User: The target is an EFR1 family ferredoxin from Eubacteriales.

Target sequence: MNSKIYYFSGTGNSLVVSNILKETLNGSKEVIPLAIHRKENNIDINEDILVIVFPVYFADVPDIIKSFVEKLNFNINTHIYAIATCNGVAGHSLFTIDKLLKKRGKKLSAGFLINMPGNALITPSDVEEERLKNQTNRVAEIAKCINNLEIGNIEGKTI

Starting binder: SDPDDYAGIFEFDLLDADGKVVRTLRIPFDAARVASKSRVGRRAMAESSPEDRAIFLLEIRLLLQDAARKIAKGDVSEDTRERTRFLDNLIR

Predicted structure:
């Protein structure tokens, strides 16, 4: 199976998650910054698996992520996953992505939250190692679900 | 793509129900400064190709613009949802 991982990072958390995911997904996979497609009107998806990794601010989805999802054109029956990185509050952000996909006749197979609180700028090295280990373990759990093509819950608030 | 071009001022007009401008908000930004605030960002700026570095700065600029727009529209509570703290953390 082949996968495409589109990310939008900001301060780097979604890129870290995407790189760990690249190491843990089976088969052929490619990590791409979705901002390179910001001026395009259509983005063709030809992969078996699509993963969208994005940050949440103010319990909301950045506008560029919404615009990206609205441009997707699926040429095969792609299994679609989304991973939201947040600092405590994600709200209904993954449900927003699912809703946009449903307008295009698709849906999320599952949606995952990764809570990445704290200041990565200045952290004691033992605390940083524990945090990195926990994040890596969480991404490995998500990758296991994706590798099995599991259909699961969309995490977060439904409102 | 010059990284230094990713600093400036976002301007947002606030409109009333009739579409009339009530005031203009000006929110400064500096994507390179934001990149320097994290270990991942500092590594990306130091170790990436010029093209990859430009993409990283573009992502920060777009994120700052999205956040500034939402704050300007009042999508975040002034008392509890960290409007000033969020921008301070991103800009400082």
């Amino acid at each position: 199976m082949n996968s495409k991982i589109y990310y939008f990072s900001g301060t780097g958390n979604s890129l870290v998650v995407s790189n760990i995911l690249k190491e843990t997904l089976n088969g052929s996979k490619e990590v791409i910054p979705l901002a390179i497609h910001r001026k395009e009107n259509n983005i063709d998806i030809n992969e078996d698996i699509l993963v969208i990794v994005f940050p949440v601010y103010f319990a909301d989805v950045p506008d560029i992520i919404k615009s990206f999802v609205e441009k997707l054109n699926f040429n095969i029956n792609t299994h679609i996953y989304a991973i939201a990185t947040c600092n405590g509050v994600a709200g209904h952000s993954l449900f927003t992505i699912d809703k946009l996909l449903k307008k295009r006749g698709k849906k999320l197979s599952a949606g995952f939250l990764i809570n990445m609180p704290g200041n990565a700028l200045i952290t004691p090295s033992d605390v940083e190692e524990e945090r990195l280990k926990n994040q890596t373990n969480r991404v490995a759990e998500i990758a296991k679900c994706i590798n099995n093509l599991e259909i699961g819950n969309i995490e977060g608030k439904t409102i | 793509s010059d990284p230094d071009d990713y600093a400036g001022i976002f301007e947002f007009d606030l409109l009333d129900a009739d579409g009339k401008v009530v005031r203009t908000l000006r929110i400064p930004f500096d994507a390179a400064r934001v990149a320097s605030k994290s270990r991942v960002g500092r590594r990306a700026m130091a170790e990436s190709s010029p093209e990859d570095r430009a993409i990283f700065l573009l992502e920060i600029r777009l994120l700052l613009q999205d956040a500034a727009r939402k704050i300007a529209k009042g999508d975040v509570s002034e008392d509890t949802r960290e409007r000033t703290r969020f921008l301070d953390n991103l800009i400082r």

Advisor: All structures and binding effects here are computed predictions, with no experimental measurement behind them.

User: Does R42F/D66N in the binder do anything to binding?

Advisor: Not really, it's predicted to be neutral, so the starting design remains the current lead. N66 replaces a repulsion from target D63 with a hydrogen bond, while F42 only grazes target L121. The binder also shifts and loses some other contacts, which may cancel any benefit.

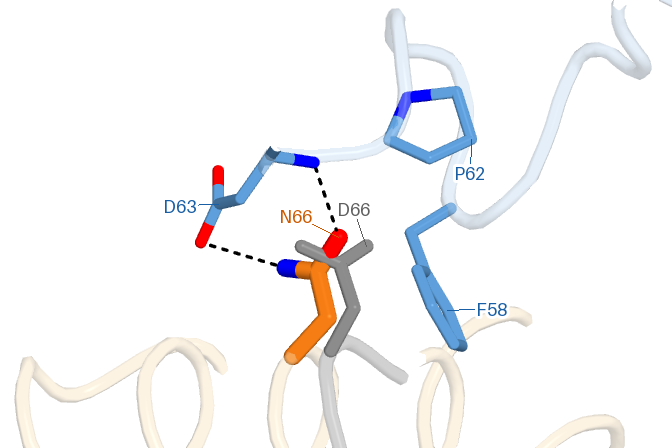
D66N beside target F58, P62 and D63, with the old side chain gray, the new one orange and target residues blue. In every panel, a dashed line is a polar contact in that particular model; a bond that most other predictions lack is treated as absent in the text.

User: Could K37F/R42M boost affinity?

Advisor: No, affinity is expected to drop. K37 only brushes target L121, whereas F37 meets target T11 and forms a backbone hydrogen bond with target A120 in a shifted pose. Position 42 stays unengaged. These contacts don't explain the decline.

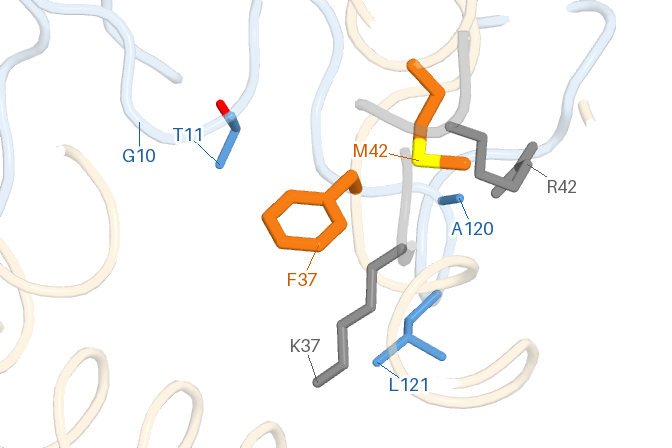
K37F/R42M with target G10, T11, A120 and L121.

User: Suppose R39F/K70Q is introduced. What happens?

Advisor: Modelled binding weakens. F39 still touches target E128 but cannot keep the salt bridge. Q70 gives up both the bridge to target D60 and a hydrogen bond to the target V61 backbone. Removing positive charge opposite acidic residues is a plausible cause.

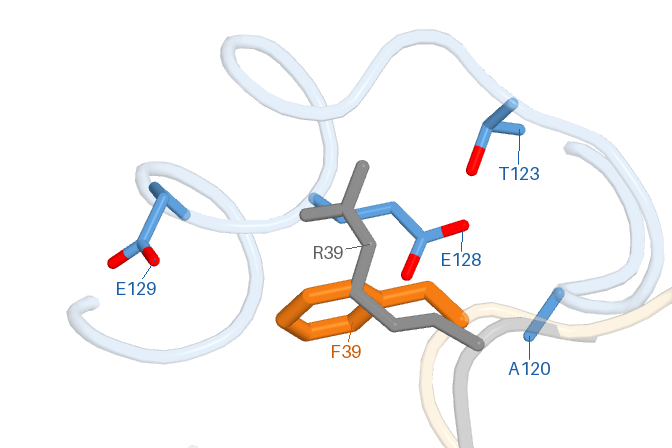
R39F with target T123, E128 and E129.

User: Does D30M/D79E affect binding at all?

Advisor: Yes, it's predicted to weaken it. Neither loop position holds a lasting target contact before or after. The pose moves and binder K70 loses its bond to target V61, so the effect may be indirect.

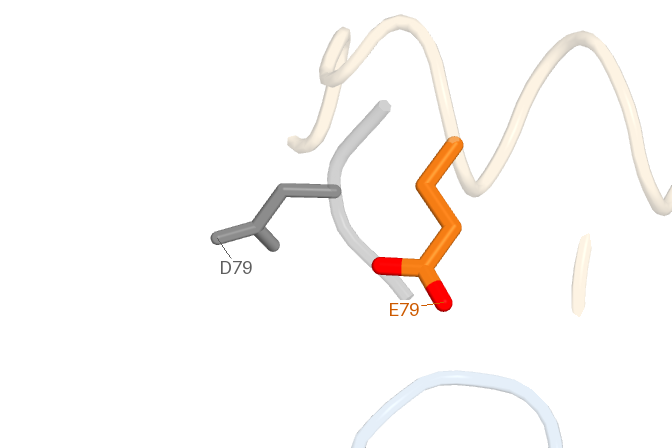
D79E, with the old binder laid onto the new pose and no target residue close enough to draw.

User: Could L58I/I71R tighten binding?

Advisor: No, predicted binding drops sharply, and the binder can no longer be placed reliably. In the current lead, helix 3 residues L58 and I71 rest against target R38 and F58, respectively. A charge may suit that aromatic contact poorly, though either mutation could be responsible.

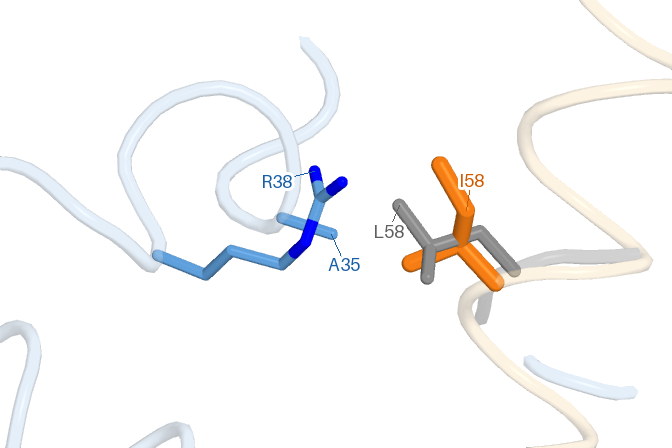
L58I with target A35 and R38.

User: What if the binder carries F56N/L58Q?

Advisor: Binding is expected to weaken, and the docking becomes uncertain. F56 normally covers target G12, and L58 lies against target R38. Polar amides presumably replace this hydrophobic packing poorly.

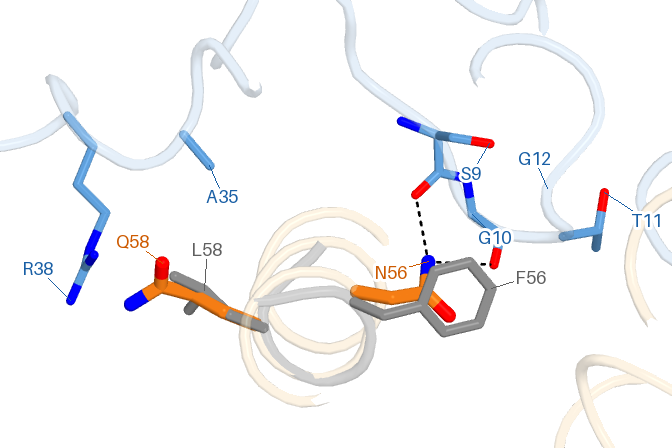
F56N/L58Q with target S9 to G12, A35 and R38.

User: Does L63K/E82P change binding?

Advisor: Yes, predicted binding is much weaker, with no dependable pose. Lysine puts a charge where L63 nestles against target F8 and Y57. E82 only skims target F58, but proline could distort helix 4. The two effects can't be separated.

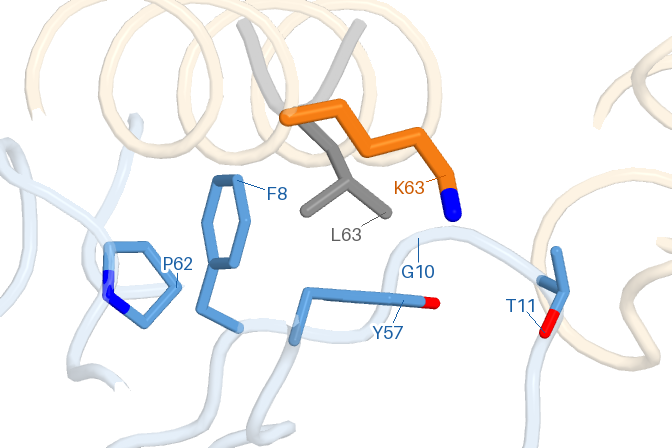
L63K laid onto the earlier design's pose, with target F8, Y57 and P62.

User: Could S38R/A67E raise affinity?

Advisor: No, it's expected to lower it greatly, and no clear binding arrangement emerges. Binder loop residue S38 sits against target L121, and A67 lies at the edge of target F58. Larger, charged side chains may not fit these spots.

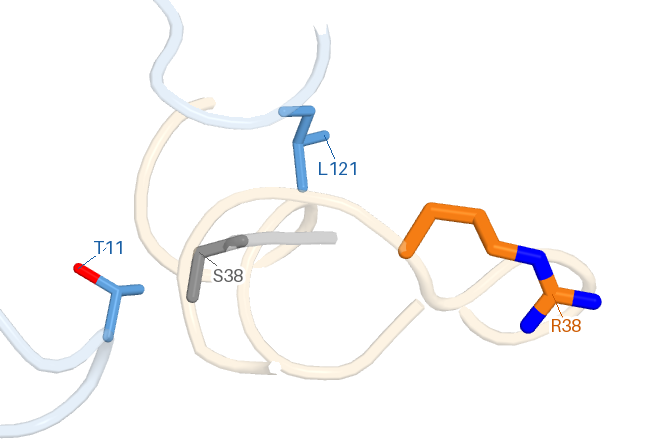
S38R laid onto the earlier design's pose, with target T11 and L121.

User: Suppose S38T/A44I goes in. What happens to binding?

Advisor: It's predicted to improve greatly, and this variant becomes the current lead. T38 keeps the contact with target L121. On helix 2, I44 reaches target G12 and L15, where alanine has no stable contact. That added hydrophobic packing is a plausible explanation, although neither mutation is tested alone.

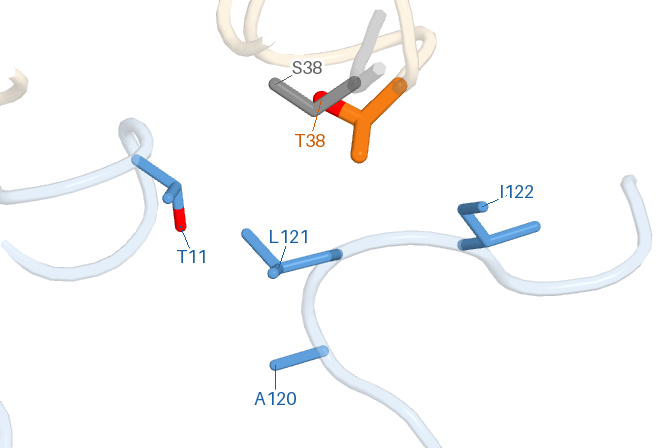
S38T with target T11, A120, L121 and I122.

User: Does L63S/A67W do anything on top of that?

Advisor: Not really, it's predicted to be neutral and isn't kept. S63 still touches target F8 and Y57, losing target G10 but hydrogen bonding to Y57. W67 lies against target F58, as alanine does, while binder I71 loses that ring. Gains and losses may balance.

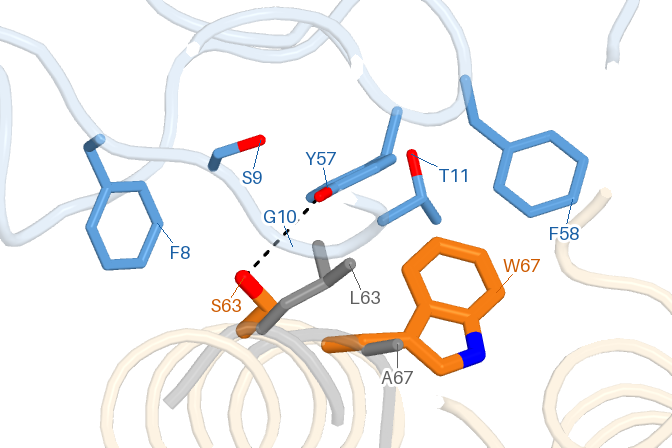
L63S/A67W with target F8, G10, Y57 and F58.

User: Could F56T/L58V strengthen binding?

Advisor: No, computed binding declines. V58 still meets target R38, but T56 loses phenylalanine's hold on target T11 and G12. Binder I44 also comes away from target G12 and L15, suggesting that this patch is now poorly covered.

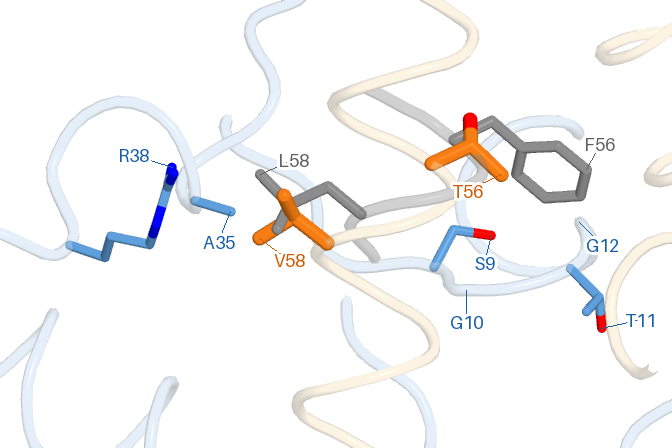
F56T/L58V with target G10, T11, G12 and R38.

User: What happens with F56L/L58Y?

Advisor: Binding is expected to weaken. Y58 adds contact with target A35 and a hydrogen bond to target R38. However, L56 keeps target T11 without G12, and binder I55 loses target I36. The lost packing may outweigh the additions.

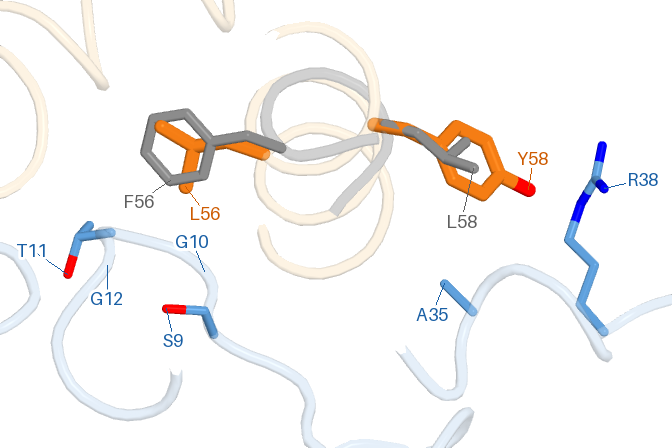
F56L/L58Y with target T11, G12, A35 and R38.

User: Does I44T/D66G alter binding?

Advisor: Yes, it's predicted to weaken it severely. T44 loses target G12 and scarcely reaches target L15. G66 gives up target P62 and the hydrogen bond to the target D63 backbone, while binder R69 loses its bridge to D63. Glycine may also loosen helix 3.

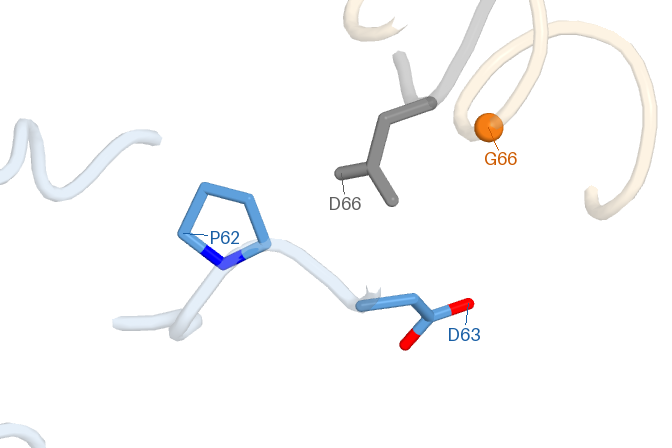
D66G with target P62 and D63.

User: Could R39A/K70R boost affinity?

Advisor: No, it's expected to stay level, so the current lead stands. R70 preserves lysine's bridges to target D60 and D63 and its bond to target V61, though it approaches the positive target K66. A39 gives up most contact with target S125 and E128, suggesting that binder R39 is dispensable here.

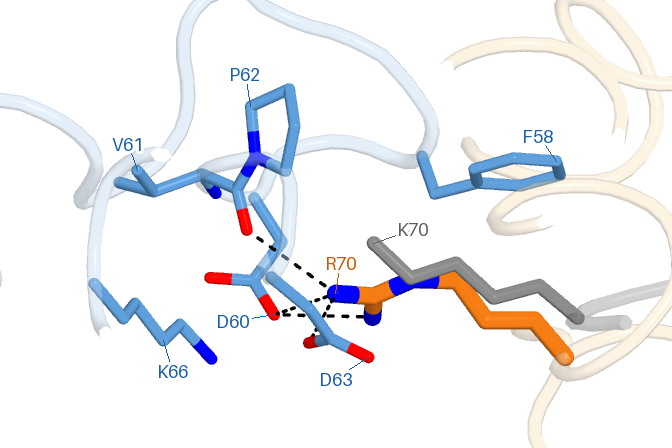
K70R with target D60, V61, D63 and K66.

User: Suppose L63M/N89F is introduced. How does binding respond?

Advisor: Modelled binding improves, making this the current lead. Flexible, nonpolar M63 keeps leucine's contacts with target F8, G10 and Y57 and adds target T11. On helix 4, F89 also reaches T11, where asparagine has no lasting contact, and binder D66 gains a hydrogen bond to target Y57. Either mutation may help by covering the target loop more fully.

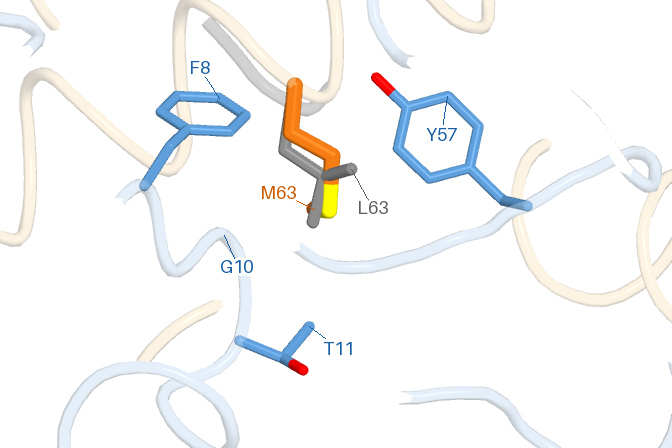
L63M with target F8, G10, T11 and Y57.

User: Does I60S/K70Q make any difference?

Advisor: Yes, predicted binding falls steeply. S60 turns a glancing contact into a hydrogen bond with the target G10 backbone. Neutral Q70 rests on target F58 but loses the links to target D60, V61 and D63. Both variants containing K70Q fare worse, which suggests that the charge matters.

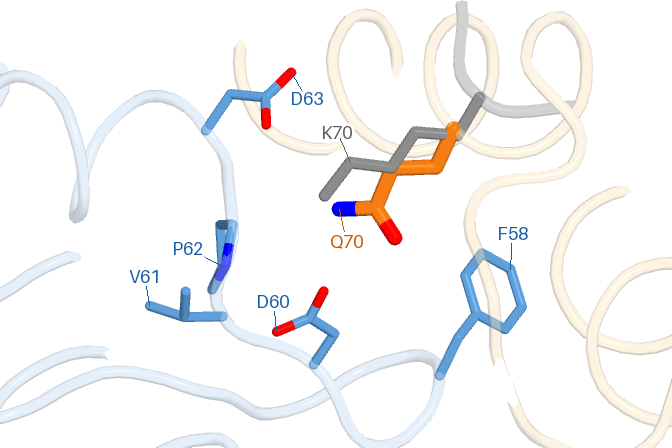
K70Q with target F58, D60, V61 and D63.

User: Could K37A/R83L improve binding?

Advisor: No, it's expected to reduce it. Neither position does more than brush the target, before or after. Binder K70 and E82 lose hydrogen bonds to the backbones of target V61 and F58, so the cost may be indirect.

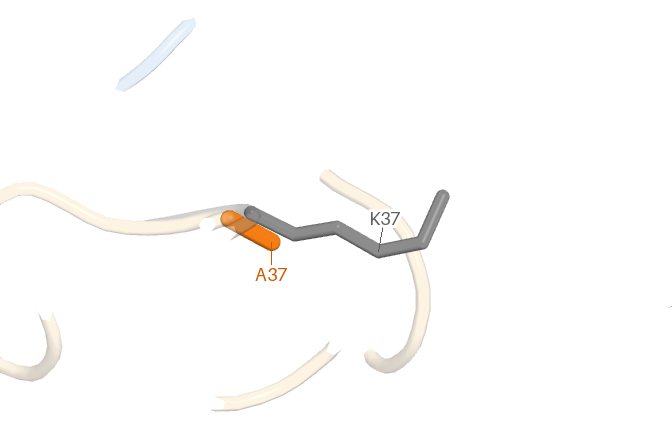
K37A, with no target residue close enough to draw.

User: What if A7D/I60S is introduced?

Advisor: Computed binding weakens. Loop position 7 stays off the target, and S60 again bonds to the target G10 backbone. Binder D2 and D4 gain salt bridges to target K39 and R38, but binder I44 loses target G12 and binder L62 loses target R38. The new polar contacts apparently don't compensate.

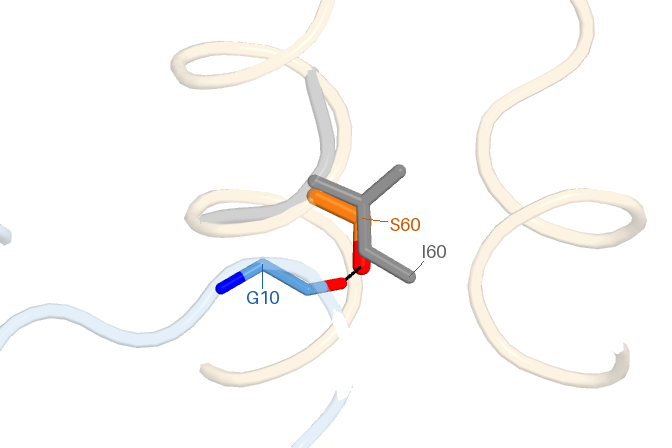
I60S with target G10.

User: Which design comes out best overall?

Advisor: The one carrying S38T/A44I/L63M/N89F. It is predicted to bind far better than the start, with a confidently modelled interface.

Final binder: SDPDDYAGIFEFDLLDADGKVVRTLRIPFDAARVASKTRVGRRIMAESSPEDRAIFLLEIRLMLQDAARKIAKGDVSEDTRERTRFLDFLIR

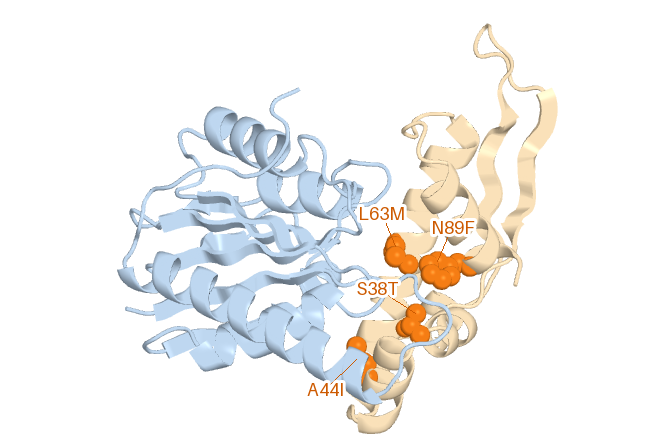
The final complex, with the target pale blue, the binder pale orange and side chains that differ from the start as orange spheres.

User: What does this target want from a binder?

Advisor: The predictions favor broad hydrophobic coverage centered on binder helix 3. Binder V40, I44, F56, M63 and F89 cover the target's G10 to G12 loop and nearby L15, where glycines leave room for bulky side chains. Binder I55, L58 and L62 cover target P33, I36 and R38. Target aromatics F8, Y57 and F58 meet mostly nonpolar partners, including binder M63, A67, I71 and F86.

Beside that surface, the predictions favor lysine or arginine at binder position 70, facing target D60 and D63, with support from binder R69. Position 66 appears to suit a hydrogen-bonding side chain such as aspartate or asparagine.

They disfavor variants that shrink binder I44 or F56, neutralize position 70, put serine at 60, place charges at 63, 67 or 71, or bring glycine or proline into the contacting helices. Because the mutations come in pairs, these preferences are inferences. Overall, predicted binding improves when nonpolar packing grows while the salt bridges from position 70 are preserved.